Mutations in a minibinder designed against HypA

The target was the hydrogenase maturation nickel metallochaperone HypA from Pseudomonadota: MHEQHLMQDVMRQIESVASREQAGEILRVRVWLGALSHFSAASFTEHFRRLAAGSCMQNASLELTKSEDIHHPDAQGVIIESIDVSPPVAGREDTKMTCSRSREC

The starting design was a 70-residue minibinder: RRIGALALIPSPDDGFLAFQYREDENGEPAWFPLEYYPNGNRVEPRRLPDSDRFEVLLNGRVIAYLRRPR

This is the structural model for those sequences.
């Protein structure tokens, strides 16, 4: 229920989908924060940067929209509107700056 | 290159349900669950008729709605 638990889930899902899509670096993440989510734009940014350090999202730009509509059907949730990625370099070993990985976890 | 939308929605049991917006086998965009949910939970997004909106069913009960992402 804590912001950190949600943030870990957000990061995990982004990394999983980007890895499945064979993405290189994540360049930009566009996020919509529901009005009743437990994040402000500032708190989401701080948690995102802390957890992105050393990952394929380390250098990603973050675009946030905080909704003020408490009656929105998704008001309690977080929507990743889109993720912009680079292609991987073919045949390279994974680094911690890409979402393609070989040995970690 | 752009990867489509993801949604994280609170679950009644203190976690989050996660979905990806992608094409089904007929090329139609739809929400799909991203994870297998253990403990017998069944998570099912269901398209509403004549709508871009989906119901989210947990064990047969509607707990949330998802709209088409922007």
């Amino acid at each position: 229920m804590h912001e950190q638990h949600l943030m870990q889930d957000v990061m995990r899902q982004i990394e999983s989908v980007a890895s499945r899509e064979q993405a290189g670096e994540i360049l930009r993440v566009r996020v919509w924060l529901g009005a009743l989510s437990h994040f402000s734009a500032a708190s989401f940014t701080e948690h995102f940067r802390r957890l992105a350090a050393g990952s394929c999202m380390q250098n990603a730009s973050l675009e946030l929209t905080k909704s003020e509509d408490i009656h929105h059907p998704d008001a309690q949730g977080v929507i990743i509107e889109s993720i912009d990625v680079s292609p991987p370099v073919a045949g390279r070993e994974d680094t911690k700056m890409t979402c393609s990985r070989s040995r970690e976890c | 290159r752009r990867i489509g939308a993801l949604a994280l929605i609170p679950s009644p049991d203190d976690g989050f349900l996660a979905f990806q917006y992608r094409e089904d086998e007929n090329g139609e965009p739809a929400w799909f669950p991203l994870e297998y949910y253990p403990n017998g939970n069944r998570v099912e997004p269901r398209r509403l008729p004549d709508s871009d909106r989906f119901e989210v069913l947990l064990n047969g009960r509607v707990i949330a709605y998802l709209r088409r992402p922007r």

The site combined a helical face of the target, running from L6 to E21, with a strand from V78 to V85 and nearby loops. The binder's first two strands lay along that target strand, with backbone hydrogen bonds from binder R1, I3, L6 and L8 to target V85, I83, I80 and V78, respectively.

Nothing was tested at the bench, so every structure and binding outcome here is a model's prediction. Each mutant was built on the best sequence so far, called the working design, and was carried forward only if it improved on it. Mutations always refer to the binder.

The sequence containing Q20F was predicted to bind more loosely than the starting design. Binder Q20, on the third strand, had only grazed target V17 and E21. Phenylalanine offered a larger nonpolar surface, but the mutant could not be placed reliably on the target, so its contacts gave no explanation.

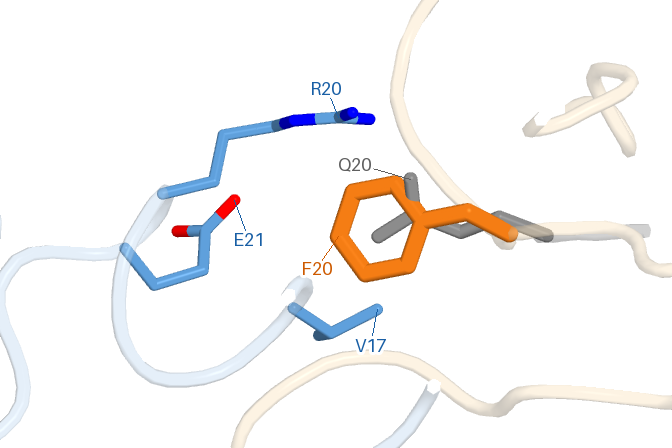
Q20F beside target V17, R20 and E21, with the old side chain in gray, the new one in orange and target residues in blue. In every panel, a dashed line is a polar contact in that particular model; a bond that most other predictions lack is treated as absent in the text.

G4V was scored as a probable loss of affinity. Neither residue made steady contact with the target from this loop position, but the backbone hydrogen bond from binder R70 to target E81 disappeared. Glycine may have allowed a backbone shape between the first two strands that branched valine resists.

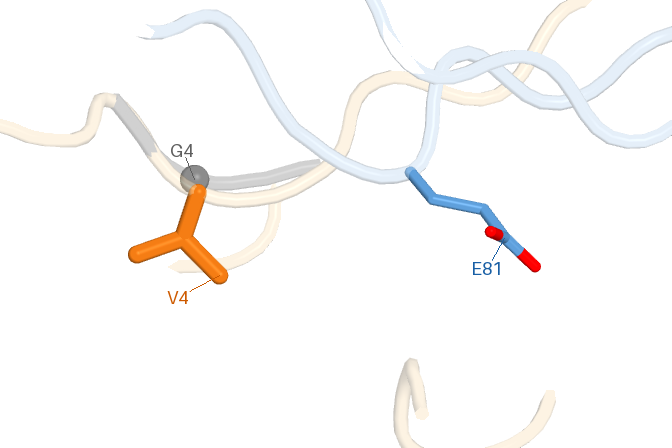
G4V with target E81.

When I3H was modeled, it appeared to impair binding severely. Binder I3, on the first strand, had nestled among target V17, A18, E21, I83 and V85, where helix and strand meet. The mutant had no dependable bound arrangement. A polar ring was probably a poor match for this largely hydrophobic patch.

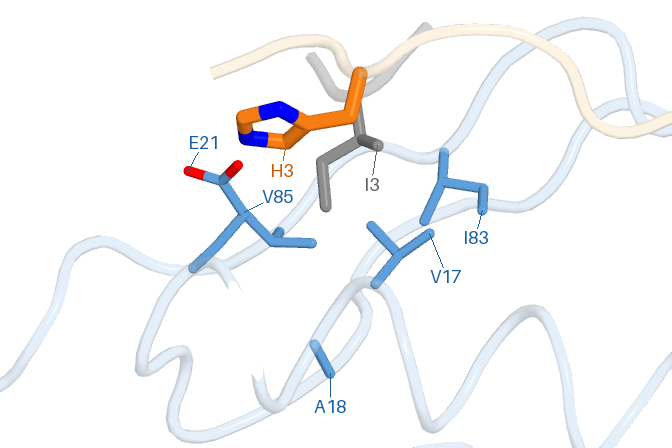
I3H among target V17, A18, E21, I83 and V85.

For L6P, A18V, E35K and Y65N together, predicted binding deteriorated sharply, and the complex became uncertain. Binder L6 had lain against target Q13, I14, V17 and I80, binder A18 against target Q13, and binder Y65 against target P73. Binder E35 had paired with target R12 and hydrogen-bonded to Q13. Proline lacks the amide hydrogen used in strand pairing, and lysine would put a positive charge near target R12. Either could have hurt, but the mutations were not separated.

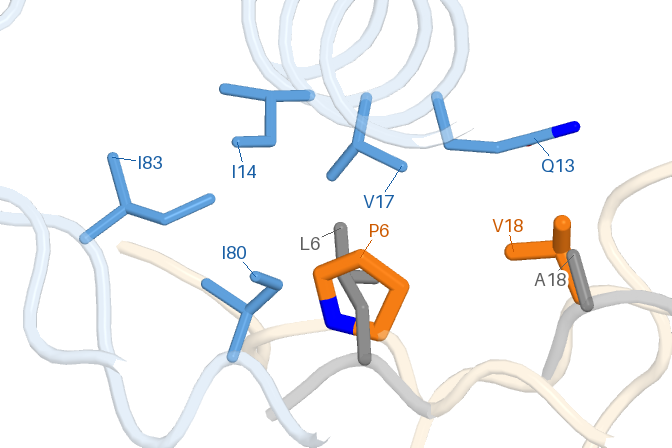
L6P and A18V near target Q13, I14, V17, I80 and I83, with the mutant laid onto the earlier design's pose.

With R67H, computed binding held about steady, and the working design was left as it was. Binder R67, on the seventh strand, had a hydrogen bond to target H72 and a salt bridge to D74, whereas histidine only brushed both. Binder R70 gained a salt bridge to target E81. Either that compensated, or the original contacts contributed little.

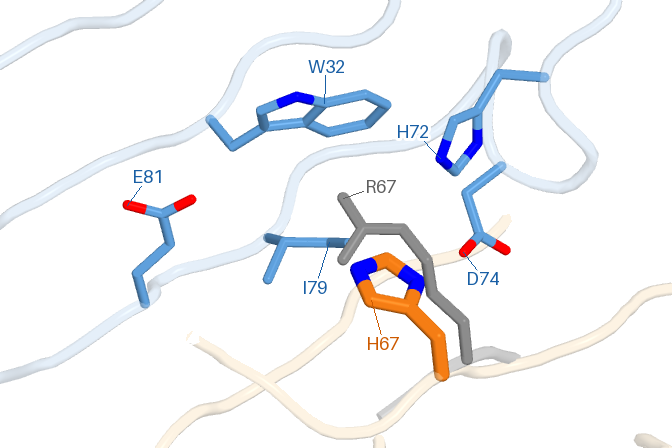
R67H with target W32, H72, D74, I79 and E81.

The A5F variant was predicted to bind far less strongly than the working design. Binder A5 had rested against target E81 from the loop just before the second strand. The model found no convincing placement for the mutant. A large aromatic ring may have been too bulky so close to the paired backbones.

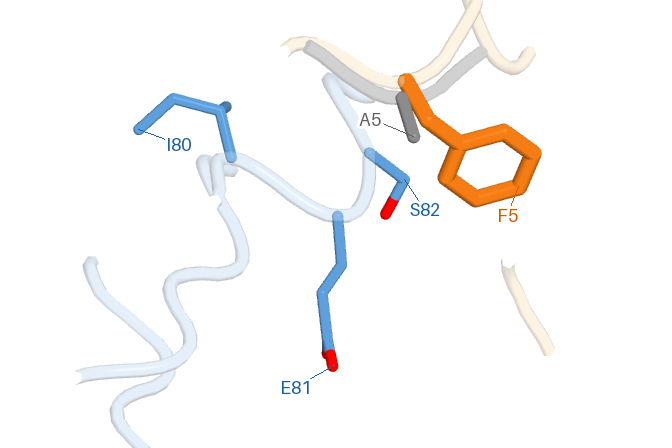
A5F beside target I80, E81 and S82.

The sequence containing L6I bound more tightly in the model and became the working design. Like leucine, isoleucine touched target Q13, I14, V17 and I80 and kept the backbone hydrogen bond to I80. The contacts therefore did not explain the gain. Isoleucine branches next to the backbone and favors strand geometry, which may have steadied the binder's second strand.

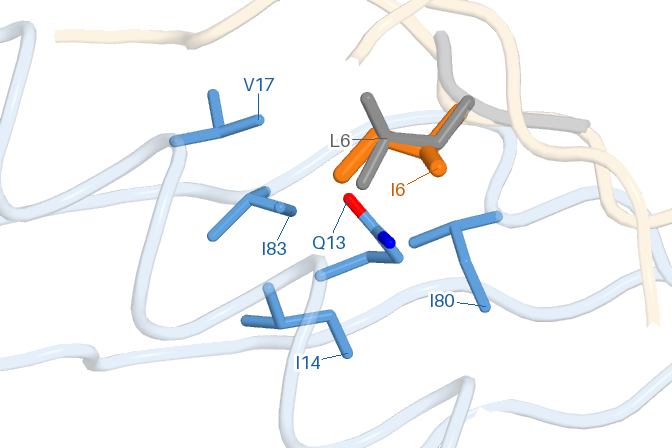
L6I among target Q13, I14, V17, I80 and I83.

The combination of L8F, Q20F, F54W and R70Q was scored as a probable gain in affinity, and all four mutations were carried forward. On the second strand, binder F8 kept leucine's contacts with target L6, D9 and V10 and its backbone bond to V78, while also reaching Q13 and I80. Binder F20 touched target E21 as well as V17. Position 54 had no steady target contact before or after, and binder Q70 gave up the backbone bond to target E81 and only skimmed R30.

Some packing was lost too, including binder I6 on target Q13 and binder Y65 on target P73. Broader coverage by the aromatic rings was a plausible benefit, but this mutant could not assign credit. Q20F had been unfavorable alone, so it either depended on its context or was outweighed here.

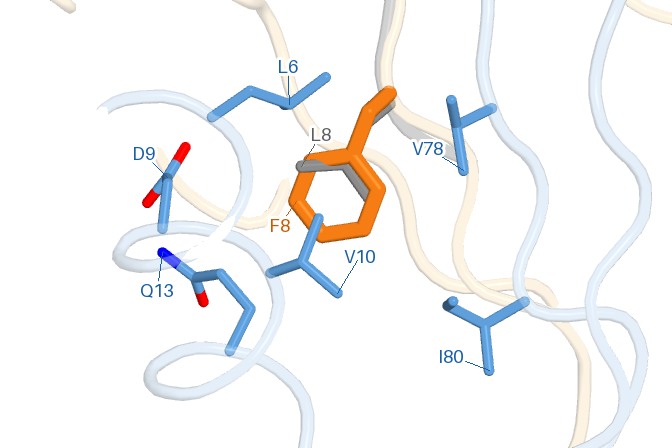
L8F among target L6, D9, V10, Q13, V78 and I80.

Modeled together, I3V, I6M, L66A and R67Y appeared to impair binding greatly, leaving no trustworthy complex. Binder I3 had been touching target E21 and V85, and binder I6 target I14, V17 and I80. Binder L66 had grazed target D74, while binder R67 lay against H72 and P73 with a backbone hydrogen bond to D74. A shorter side chain at position 3 and a more flexible one at 6 may have loosened the hydrophobic center, though no single cause could be identified.

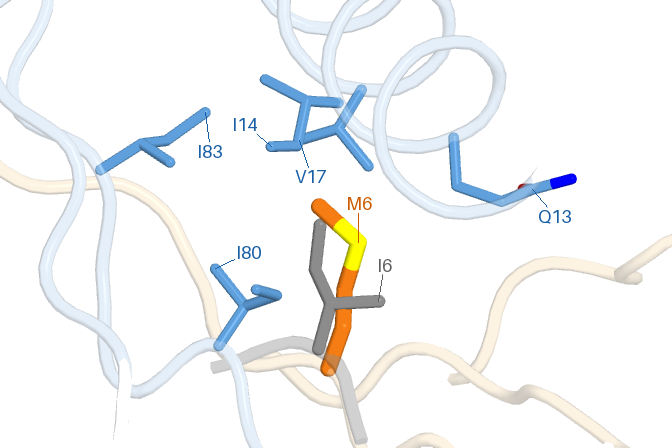
I6M with target Q13, I14, V17, I80 and I83.

For I3E, predicted binding fell far below that of the working design. Isoleucine had packed against target E21 and V85 while its backbone paired with I83, and the mutant could not be positioned with confidence. Glutamate would bring a negative charge to a nonpolar patch bordered by acidic target E21. Together with the histidine result, this suggested that position 3 needed a hydrophobic side chain.

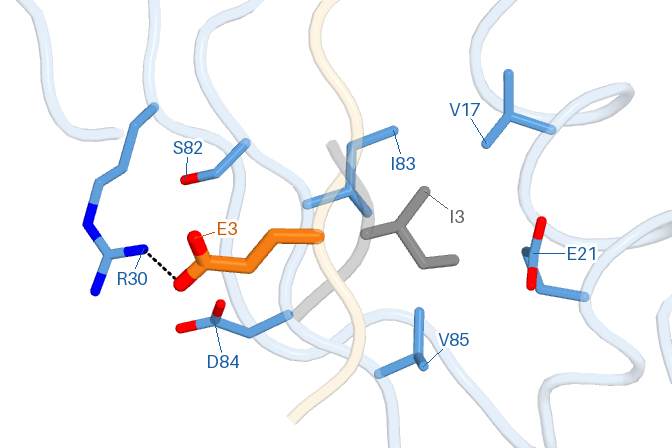
I3E with target V17, E21, R30, S82, I83, D84 and V85.

With R2A, I3V, F8L and F20L, computed binding deteriorated greatly, and the binder's placement was unresolved. Alanine could not maintain the salt bridge from binder R2 to target D84. The other mutations shrank side chains that had covered target E21 and V85 (position 3), the helix from L6 to Q13 (position 8), and V17 and E21 (position 20). The losses may have added up, but their shares were unknown.

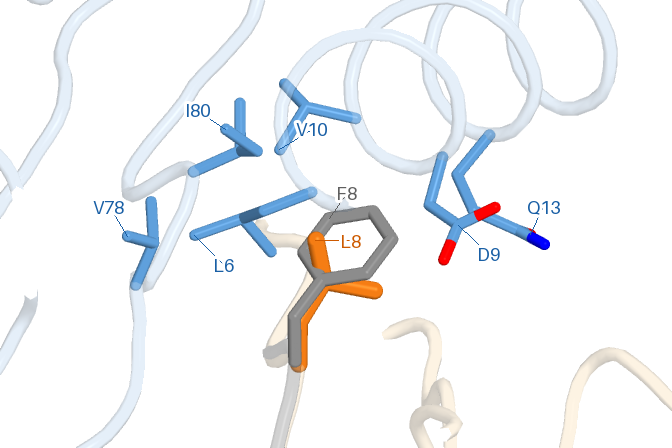
F8L with target L6, D9, V10, Q13, V78 and I80.

The A5P variant was predicted to bind more strongly and became the working design. Proline rested on target E81 just as alanine had. Elsewhere, binder F8 gained packing with target V78 while leaving L6 and D9, and binder F16 reached target V10 and F39. Proline's compact ring restricts the backbone, and it may have held this loop in a shape that seated the nearby strands better, without the bulk of phenylalanine.

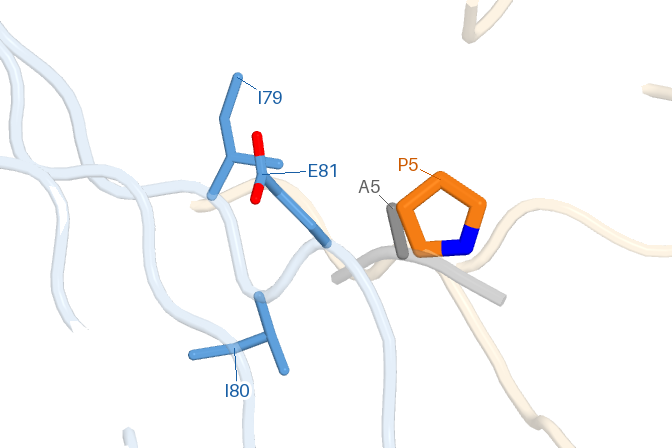
A5P beside target I79, I80 and E81.

The sequence containing F8L alone bound more loosely in the model. Leucine still touched target V10, Q13, V78 and I80 and kept the backbone bond to V78. Binder I6 lost contact with target I14, and binder F20 with target E21, and new backbone hydrogen bonds from binder F16 to target D9 and binder L34 to target R20 did not make up the difference. This isolated a preference for phenylalanine in this background, probably because it filled the space between helix and strand more completely.

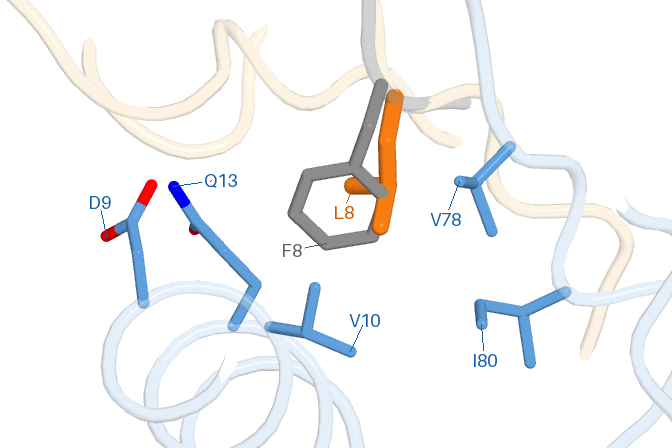
F8L with target D9, V10, Q13, V78 and I80.

L34I was scored as a probable large loss of affinity. From a loop, binder L34 had reached target Q13 and V17, whereas isoleucine touched only Q13. Moving the branch toward the backbone apparently cost the reach to V17, although that alone may not explain so large an effect. The same swap had helped on the strand at position 6, so its value depended on location.

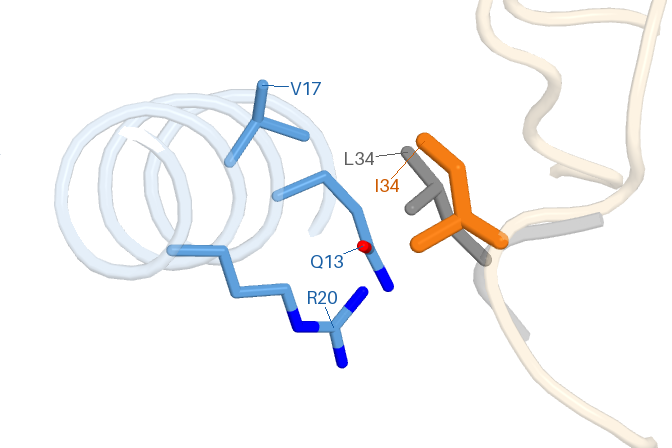
L34I near target Q13, V17 and R20.

When R2W was modeled, it appeared to weaken binding greatly. Binder R2 had packed on target S82 and formed a salt bridge with D84, despite lying near the like charge of target R30. Tryptophan touched S82 and D84 but could not supply the charge pair. Binder F16 also lost target F39, and binder F20 lost target E21, while binder R22 gained a salt bridge to that glutamate. The pairing with target D84 seemed worth more than relief from R30.

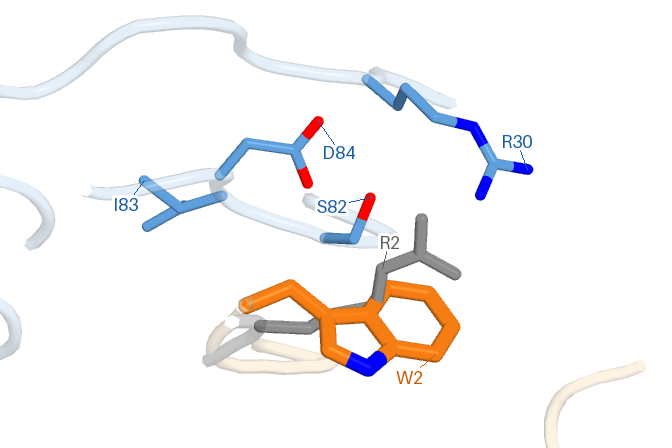
R2W with target R30, S82, I83 and D84.

For P5A, I6L, D14N and F32E together, predicted binding deteriorated. Binder A5 still touched target E81, and leucine at position 6 contacted target Q13 in place of V17. Binder N14 barely reached target H2, and position 32 had no steady target contact. Binder I3 gained packing, but binder F8 lost its packing on target V78 and I80, and binder F16 lost target V10. Undoing two individually favorable mutations was a likely cause, though the other two could have contributed.

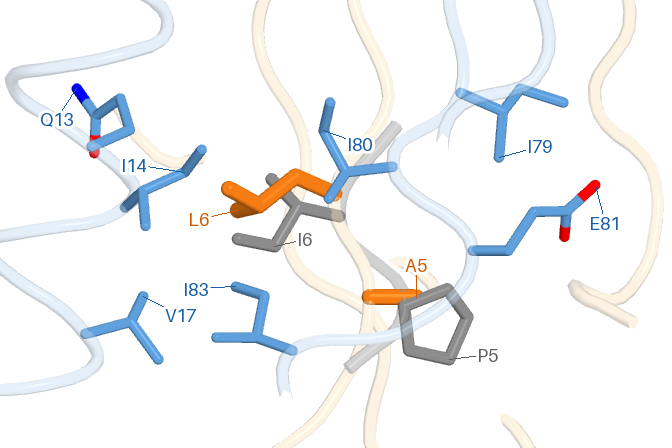
I6L and P5A with target Q13, I14, V17, I79, I80, E81 and I83.

With R1E, computed binding dropped steeply. Binder R1 had lain against target E21 and V85 and hydrogen-bonded to the backbone of E21. Glutamate retained the packing and backbone pairing with target V85, but lost the bond to E21 and brought a like charge close to it. Binder I6 also lost target I14, and binder F16 lost target V10 and F39. Losing the anchor to the helix end, compounded by repulsion, may have shifted the whole interface.

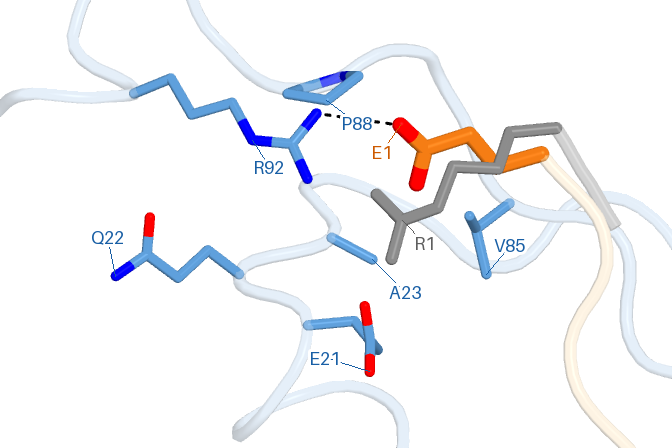
R1E with target E21, Q22, A23, V85, P88 and R92.

The variant with P10L, G15V, A18N and L34H was predicted to bind far less strongly. Binder position 10 moved from target Q76 to H2, and position 15 lost its faint contact with target L6. Binder N18 still touched target Q13, but binder H34 only grazed it and no longer reached V17. Packing also rearranged elsewhere, with binder I6 losing target I14. The loss at position 34 echoed L34I, but could not be singled out.

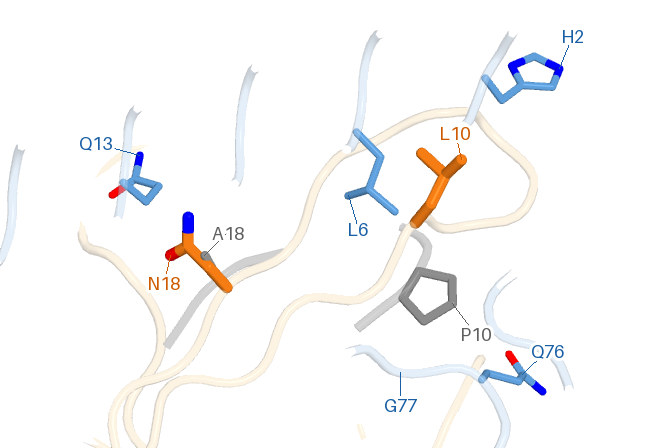
P10L and A18N with target H2, L6, Q13, Q76 and G77.

The sequence containing R1F bound much more loosely in the model. Phenylalanine packed on target A23, V85 and S86 and kept the backbone bond to V85, but gave up arginine's contacts with E21. Binder F8 lost its packing on target V78, and binder F16 again lost target V10 and F39. Since a neutral replacement also fared poorly, repulsion alone could not account for the sensitivity of position 1. Arginine's hold on target E21 was the likelier common factor.

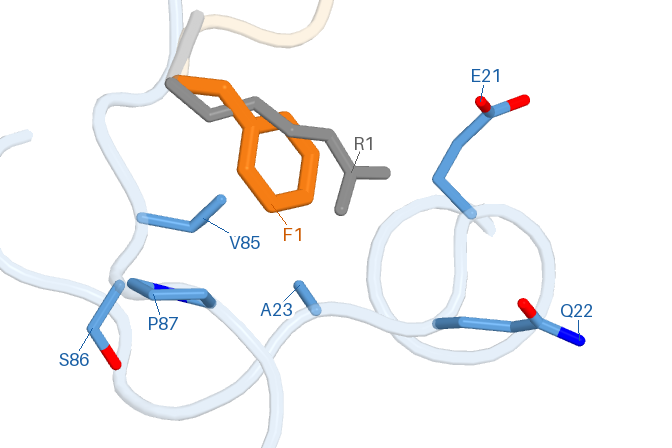
R1F with target E21, Q22, A23, V85, S86 and P87.

The best design overall carried A5P, L6I, L8F, Q20F, F54W and R70Q, had a confidently modeled interface, and was predicted to bind far better than the start: RRIGPIAFIPSPDDGFLAFFYREDENGEPAWFPLEYYPNGNRVEPRRLPDSDRWEVLLNGRVIAYLRRPQ

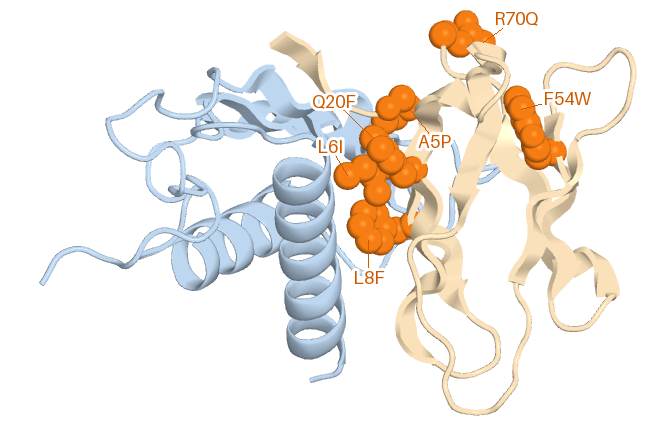
The whole final complex, with the target in pale blue, the binder in pale orange and side chains that differ from the start as orange spheres.

For this target, the predictions favored a binder that paired its backbone with target V78, I80, I83 and V85 and filled the space between that strand and the helix with hydrophobic side chains. That meant isoleucine at binder position 3 against target E21 and V85, isoleucine at 6 against I14, V17 and I80, and phenylalanine at 8 against V10, Q13, V78 and I80. They also favored arginine at binder positions 1 and 2, engaging target E21 and D84, glycine at 4 and proline at 5 in the connecting loop, and leucine at 34 to reach target V17. Binder F16 and F20 added aromatic cover, though neither was shown to help on its own, and position 67 tolerated histidine in the starting background.

The predictions argued against polar or charged residues at binder position 3, valine at 4, a bulky ring at 5, a smaller side chain at 8, isoleucine at 34, and trading either of the first two arginines for an aromatic residue or the first for an acid.